Designing a small binder for an Alba-like domain

The surface this binder comes to cover runs across a helix of the target, the strands beside it and nearby loops. The target is a DNA/RNA-binding protein with an Alba-like domain, from Euplotidae, and its sequence here may be just one domain. The binder is a 76-residue miniprotein.

Target sequence: MEGGEQHPSENLIRVSLKRNWTFYTFLAKKLLHDHEVVELHALDTAIANAVEAAECLIHNGYATLEKMHTDSVEMKRNHGGTIAKAKIFIHLKRTKDFQAIYDSYEKERNERLQSQGIEQEA

Starting binder: MSIEEKVEAAFERLMRLARRARKEGYEVVVDLKAILEILFNKELSRIKDPEKRKEALRGYRKLERLYRRQIEEESR

In silico complex, binder last:
Amino acid sequence: MEGGEQHPSENLIRVSLKRNWTFYTFLAKKLLHDHEVVELHALDTAIANAVEAAECLIHNGYATLEKMHTDSVEMKRNHGGTIAKAKIFIHLKRTKDFQAIYDSYEKERNERLQSQGIEQEA
Amino acid sequence: MSIEEKVEAAFERLMRLARRARKEGYEVVVDLKAILEILFNKELSRIKDPEKRKEALRGYRKLERLYRRQIEEESR
């Protein structure tokens, strides 16, 4: 499939510390449903969130790690001098089994919601 | 969790992910020493007390020594 499957910004997740790593795991699963490859980008201490989310997705079989690299970027301080910022780029490719795992999780989730009186609508 | 524990946990996860990816033949270009420095320096910048800063620096050197061989090996 060429050209029609990509919205460049839609398969990129900018991971920050404002949300828990589980949020980024959830968001990445949603994007992997629609995209073969999803990218996680994070700066400085947000790198921990990105790595934890990626590790979770790989461990549970949703994705494989296609590429990972880091970069150090020096930034100018307001009062002179520089600081280094770390940036990570993690490329996750959905697995052959992604759809089956995803569907199984959604079926289990819907069954829990139904037991709580919430409709199981698709 | 202490600053040392938070940095160590994130660092161990990154090392594990990099090792798995290399074992599977995927492209990994990671400077683990630079990442460890940046993560620790970010937390260090939030400490103004000189004595607590010295304690944090000792923690950093401890972590670097514990993982020195692995950092050199995985950062190639």
């Amino acid at each position: 499939m060429e050209g029609g499957e990509q919205h460049p910004s839609e398969n990129l997740i900018r991971v920050s510390l404002k949300r828990n790593w589980t949020f980024y795991t959830f968001l990445a699963k949603k994007l992997l449903h629609d995209h073969e490859v999803v990218e996680l980008h994070a700066l400085d201490t947000a790198i921990a969130n990105a790595v934890e989310a990626a590790e979770c997705l790989i461990h549970n079989g949703y994705a494989t790690l296609e590429k990972m690299h880091t970069d150090s970027v020096e930034m100018k301080r307001n009062h002179g001098g520089t600081i280094a910022k770390a940036k990570i780029f993690i490329h996750l490719k959905r697995t052959k089994d992604f759809q089956a795992i995803y569907d199984s999780y959604e079926k289990e989730r819907n069954e829990r919601l139904q037991s709580q009186g919430i409709e199981q609508e698709a | 969790m202490s600053i040392e524990e938070k940095v160590e946990a994130a660092f161990e996860r990154l090392m594990r992910l990099a090792r798995r990816a290399r074992k599977e033949g995927y492209e990994v270009v990671v400077d683990l020493k630079a990442i460890l420095e940046i993560l620790f320096n970010k937390e260090l910048s939030r400490i103004k007390d000189p004595e607590k800063r010295k304690e944090a620096l000792r923690g950093y050197r401890k972590l670097e020594r514990l993982y020195r061989r692995q950092i050199e090996e995985e950062s190639r």

Every structure and every effect on binding described here is computed, not measured. Each mutant is compared with the parent, meaning the best design so far. The first parent is the starting binder, which has no reliably predicted position on the target.

What do Y to R at position 26 and V to P at position 30 do to predicted binding? They impair it. Both lie in a binder loop, and since neither parent nor mutant docks convincingly, contacts cannot explain the decline. The starting binder remains the parent.

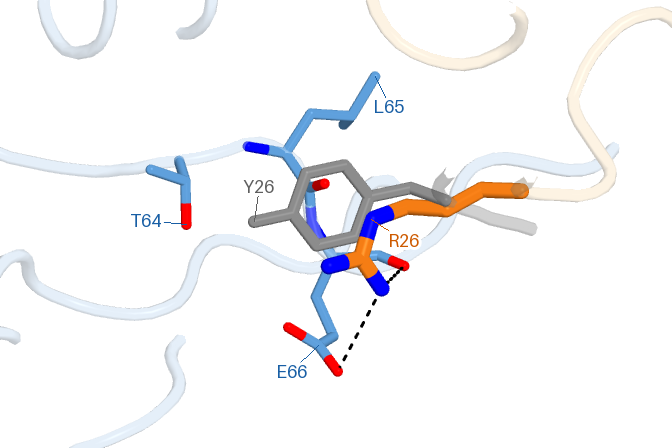
Y to R at position 26 near target T64, L65 and E66, with the old side chain gray, the new one orange and target residues blue. In every panel, a dashed line is a polar contact in that particular model; the text follows the consensus of the predictions, so the two can differ.

With R to K at position 13 and Y to I at position 26, would the binder be predicted to hold the target more firmly? Yes, far more firmly. A definite binding position emerges. K13, in the binder's first helix, forms a salt bridge, a pairing of opposite charges, with target E52, while I26 in the loop rests against target L65. Both contacts make chemical sense, but neither mutation can be credited alone. This mutant becomes the parent.

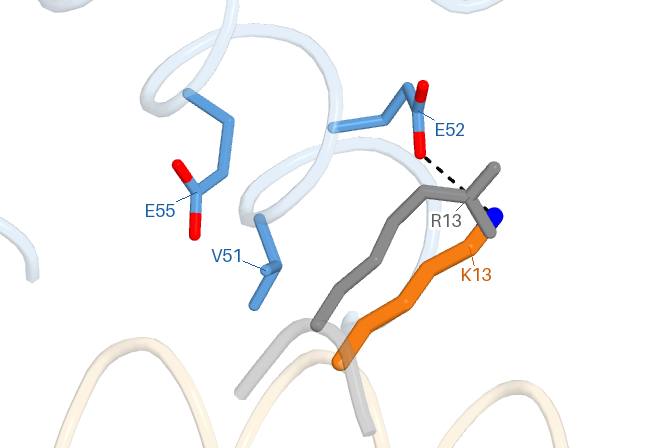
R to K at position 13, with target V51, E52 and E55.

Is the mutant with V to A at position 28 and D to K at position 31 a stronger predicted binder than the parent? No, it is much weaker. In the parent's loop, V28 lies against target M68 and D31 makes a backbone hydrogen bond to target T70. The mutant has no dependable placement. Lost nonpolar bulk, the reversed charge or both could be responsible, and the pair is dropped.

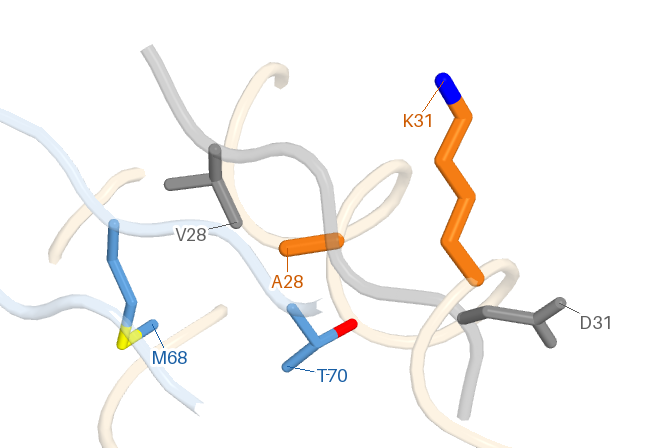
V to A at position 28 and D to K at position 31, laid onto the earlier design's pose, with target M68 and T70.

Are L to K at position 17 and I to S at position 35 likely to strengthen binding? No, the prediction is that they weaken it greatly. L17 in the first helix covers target V51, E55, L65 and M68, and I35 in the second helix meets target T70 and A86. With both made polar, the binder no longer docks convincingly. Stripping nonpolar side chains from a largely nonpolar surface is a plausible cause, though their shares are unknown. The parent stays.

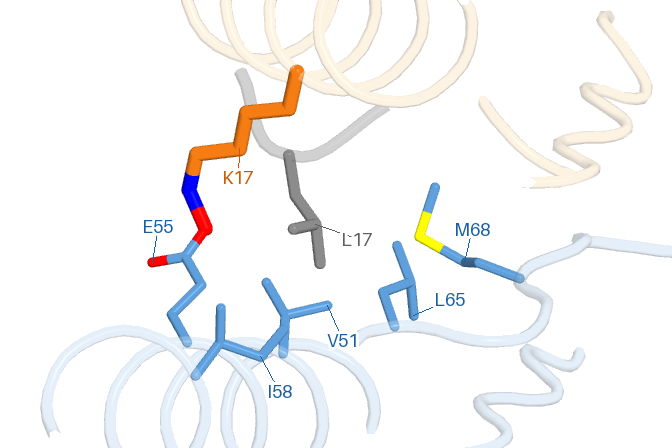
L to K at position 17, with target V51, E55, I58, L65 and M68.

Is L to F at position 14 expected to increase affinity? No, a large decrease is expected. L14, in the first helix, sits against target M68, whereas the F14 mutant finds no reliable position. Phenylalanine is just as nonpolar, which suggests that its broad, rigid ring does not fit. Leucine is kept.

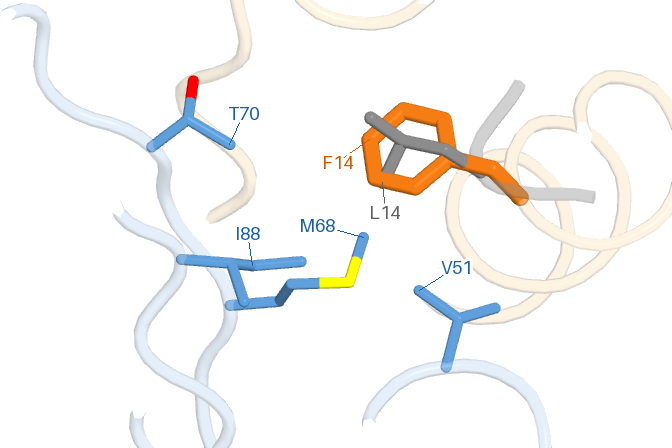
L to F at position 14, with target V51, M68, T70 and I88.

Is predicted binding preserved with L to M at position 14? Yes, essentially. M14 trades the contact with target M68 for target I47 and I88, while binder A18 picks up M68 and binder A10 reaches I47. A flexible chain can apparently adapt where a ring cannot. With no clear gain, the parent is unchanged.

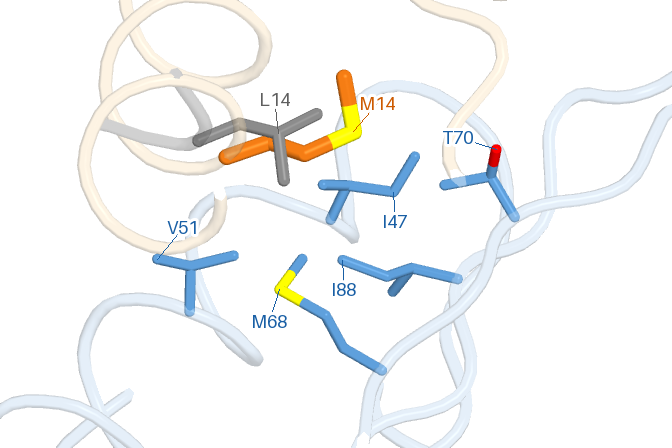
L to M at position 14, with target I47, V51, M68, T70 and I88.

How does V to D at position 29 affect predicted binding? It improves it. Either residue at this loop position forms backbone-to-backbone hydrogen bonds with target M68 and T70 and touches target H69. Nearby, binder V30 gains H69, and A18 replaces L14 against M68. A polar side chain may suit this spot beside the target's strand, but the contacts do not clearly explain the gain. D29 is carried forward.

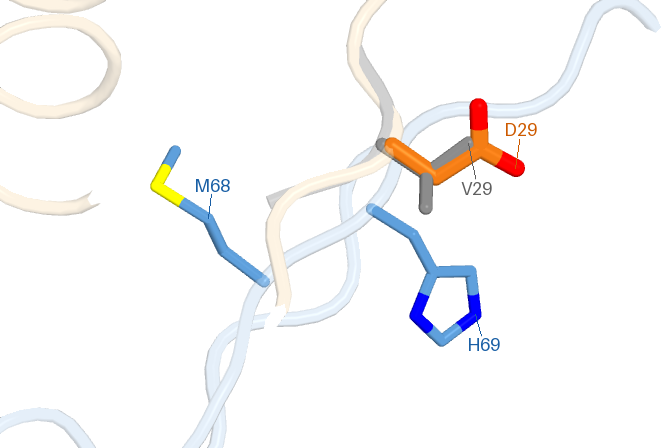
V to D at position 29, with target M68 and H69.

Would A to L at position 21 give a firmer modelled hold on the target? No, a far looser one. A21, in the first helix, only grazes target L65 and M68, which might look like a gap worth filling. Yet with leucine the binder loses its well-defined placement, so there is probably too little room. Alanine stays.

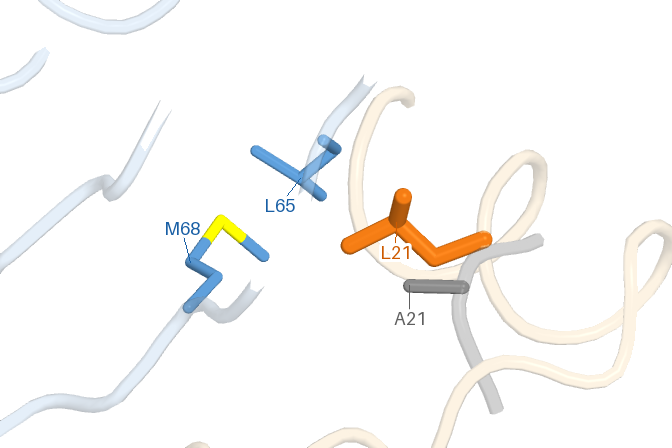
A to L at position 21, with target L65 and M68.

Is the mutant with K to H at position 13 predicted to bind more strongly than the parent? No, more weakly. K13 lies along target V51 and forms its salt bridge with target E52. Histidine touches both but, being shorter and mostly uncharged, makes no bridge. Among other rearrangements, binder R16 takes over from R20 in pairing with target E55. The lost charge pair at E52 is a likely cause, and lysine is retained.

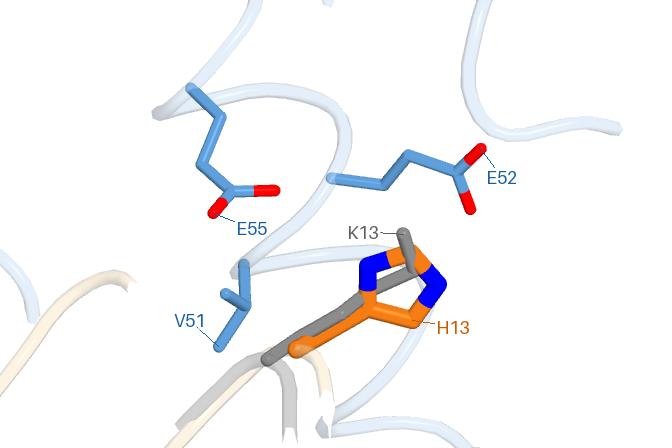
K to H at position 13, with target V51, E52 and E55.

Is I to A at position 38 likely to strengthen binding? Yes, and by a large predicted margin. I38, in the second helix, presses on target S72, A84, K85 and A86. With alanine the binder shifts, and position 38 meets target D44 instead. Binder L39 gains target A48, K13 gains E55 and I26 gains E66, while A18 and V28 leave M68 and D29 stops touching H69. The larger side chain may have been holding the binder away from a better seat. This mutant is the new parent.

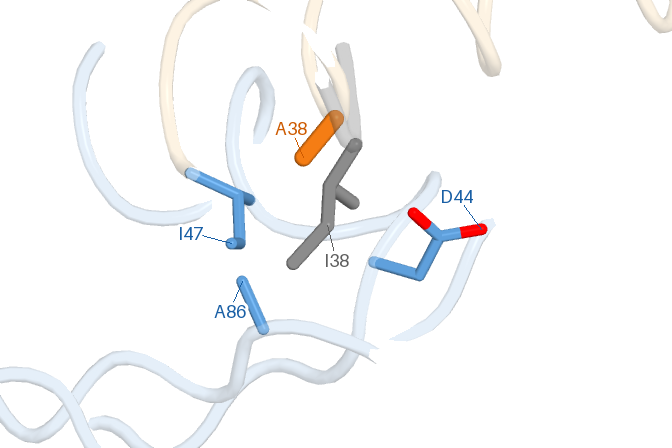
I to A at position 38, with the old binder laid onto the new pose, beside target D44, I47 and A86.

Should D to N at position 29 be expected to raise affinity? No real change is expected. The backbone hydrogen bonds to target M68 and T70 persist, although binder N41 loses its packing against target D44. The negative charge at position 29 therefore seems dispensable. The parent keeps D29.

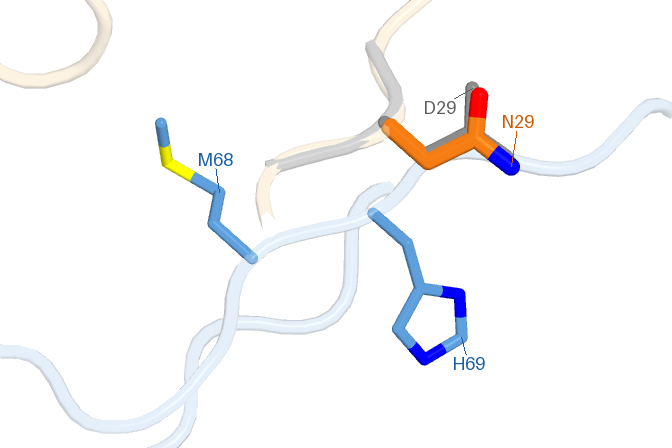
D to N at position 29, with target M68 and H69.

Does predicted binding hold up with L to F at position 17? No, it is reduced. In this parent L17 rests on target E55, while F17 spreads across V51, E55, I58, L65 and M68. Binder A18, V28 and D29 regain their earlier contacts, but K13 loses its packing on target E52 and E55, and I26 loses E66. The ring may push the binder back toward its previous seat, so touching more of the target need not help. Leucine remains.

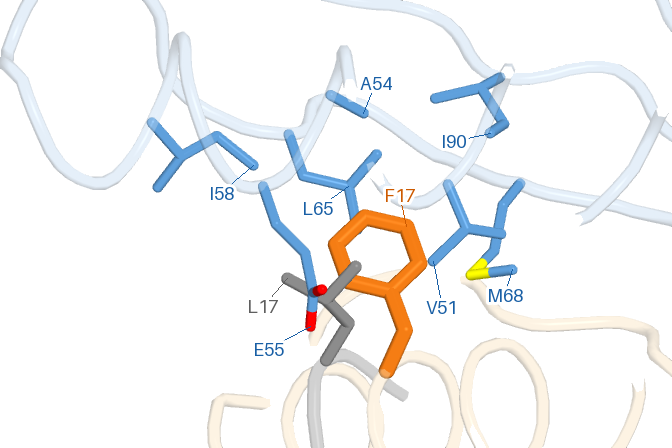
L to F at position 17, with target V51, E55, I58, L65 and M68.

What does A to V at position 10 do to predicted binding? It improves it. A10, in the first helix, makes no lasting contact, whereas valine reaches A48, V51 and E52 on the target's helix. Its extra methyl groups appear to fill an empty space with nonpolar packing. V10 joins the parent.

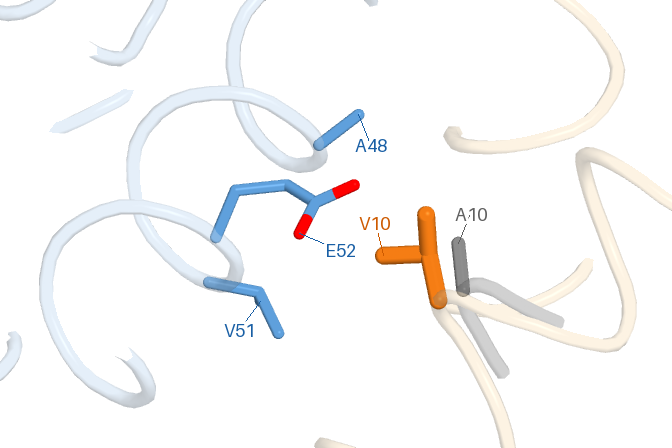
A to V at position 10, with target A48, V51 and E52.

With I to E at position 26, would the modelled binder hold on more firmly? No, about as firmly as before. I26 touches target L65 and E66. Glutamate keeps only E66, and binder A21 moves against L65, perhaps making up the difference. This loop position evidently tolerates a charge, but I26 stays.

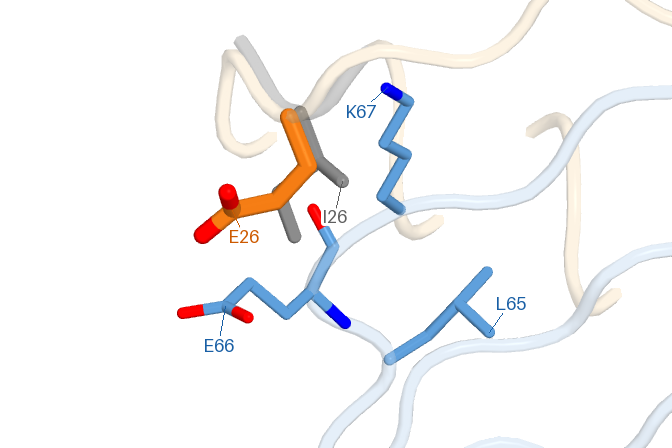
I to E at position 26, with target L65, E66 and K67.

Is the mutant with R to V at position 76 a stronger predicted binder than the parent? No, the two are about equivalent. This is the binder's last residue, and neither side chain makes lasting contact with the target. The mutation is not kept.

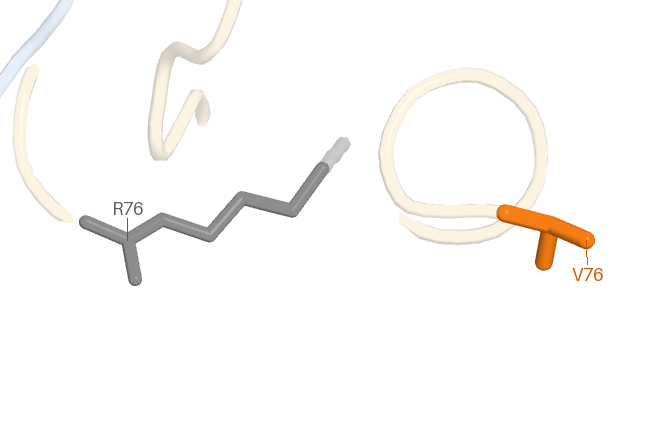
R to V at position 76, with the old binder laid onto the new pose and no target residue close enough to draw.

Are A to I at position 38 and R to N at position 76 likely to strengthen binding? No, they are predicted to weaken it sharply. A38 lies against target D44 and I47, but isoleucine returns to S72, A84, K85 and A86. Binder V10 slides from target A48, V51 and E52 to T45 and I47. Position 76 still makes no steady contact, so bulk at position 38 is the likelier cause, though this pair alone cannot prove it. Both are discarded.

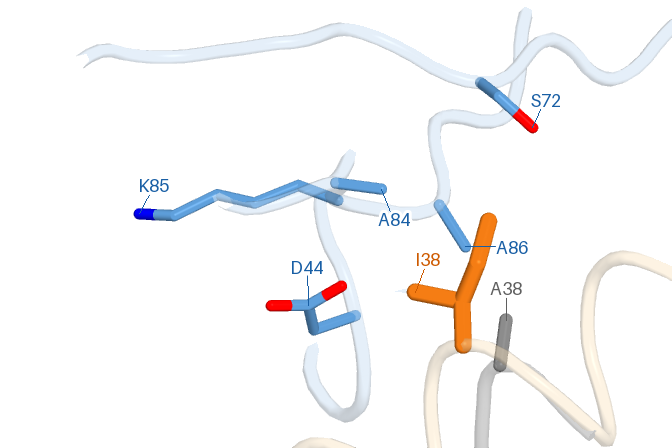
A to I at position 38, with the old binder laid onto the new pose, beside target D44, S72, A84, K85 and A86.

Is A to N at position 38 expected to increase affinity? No, a steep fall is expected. Asparagine leaves target D44 and I47, hydrogen bonds to S72 and leans on A84, K85 and A86. The binder shifts, V10 is displaced just as before, and binder K6 meets target T45. Since polar asparagine and nonpolar isoleucine both fare poorly, size seems to matter more than polarity here. A38 stays.

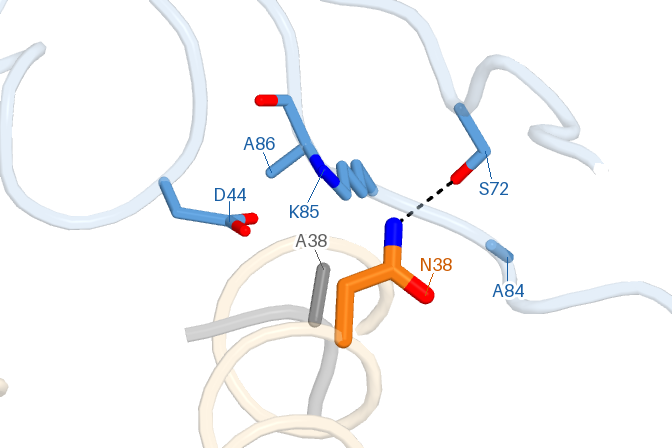
A to N at position 38, with the old binder laid onto the new pose, beside target D44, S72, A84, K85 and A86.

Is predicted binding preserved with I to V at position 35? Yes, essentially. I35 rests on target T70, and the shorter valine only brushes T70 and I47. Close packing here seems not to be critical, at least while the side chain remains nonpolar. The parent keeps isoleucine.

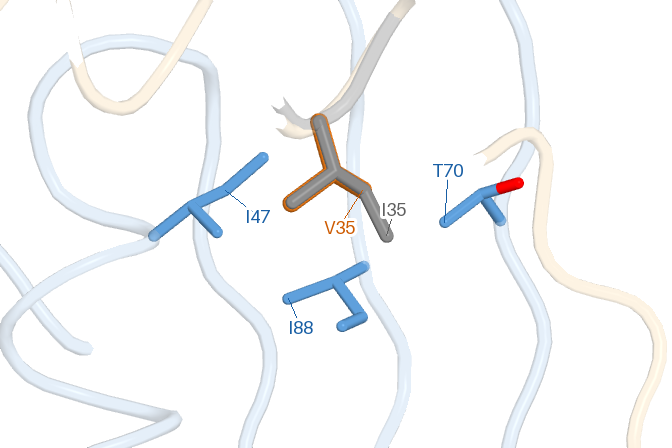
I to V at position 35, with target I47, T70 and I88.

How do I to Y at position 26 and D to H at position 29 affect predicted binding? They have no clear effect. Tyrosine keeps target E66 but gives up L65, which binder A21 now touches, and binder A38 loses target I47. H29 retains the backbone hydrogen bonds to target M68 and T70, as aspartate and asparagine do. The parent stands.

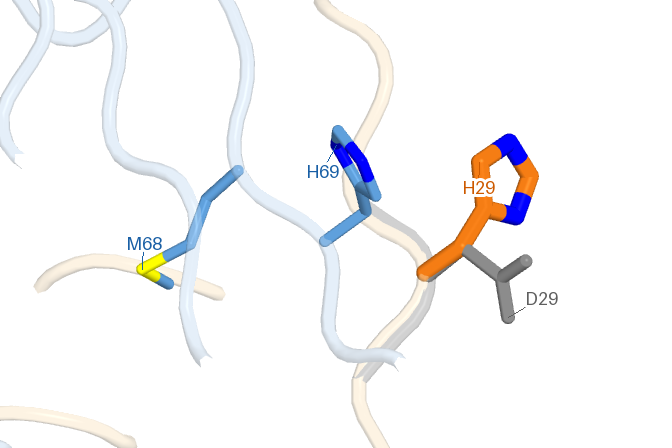
D to H at position 29, with target M68 and H69.

The best design overall carries A to V at position 10, R to K at position 13, Y to I at position 26, V to D at position 29 and I to A at position 38. It is predicted to bind far better than the starting binder, with a confidently modelled interface.

Final binder: MSIEEKVEAVFEKLMRLARRARKEGIEVDVDLKAILEALFNKELSRIKDPEKRKEALRGYRKLERLYRRQIEEESR

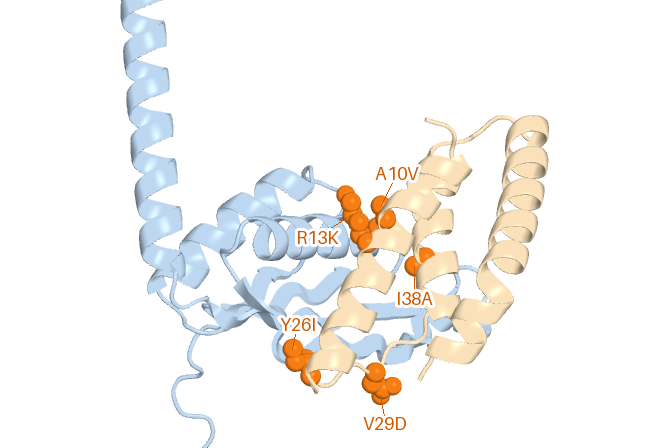
The whole final complex, with the target pale blue, the binder pale orange and side chains that differ from the start as orange spheres.

What does this target want from a binder? Along the binder's first helix, the predictions favor moderately sized nonpolar side chains: valine at position 10 against target A48, V51 and E52, leucine at 14 against V51 and M68, and leucine at 17 against E55 and I58. Methionine also serves at 14. Position 13 does better with lysine, which pairs with target E52, than with histidine, and position 21 does better with alanine than with leucine.

The binder's loop holds the target's strand largely through its backbone, with E27, D29 and D31 hydrogen bonding to target M68 and T70, and V30 lying across M68, H69 and T70. Side chains at 26 and 29 have some latitude, although aspartate is favored over valine at 29.

In the second helix, the predictions strongly favor small alanine at position 38, beside target D44 and I47, and accept isoleucine or valine at 35. Binder L39, N41 and K42 complete the interface around target L17, D44, T45, I47 and A48, but no mutant tests them.

The predictions argue against phenylalanine at 14 or 17, extra bulk at 21 or 38, and losing the positive charge at 13. They also disfavor making 17 and 35 polar together, or combining alanine at 28 with lysine at 31. Above all, they favor side chains sized to let the whole binder settle, even when a larger one would touch more of the target.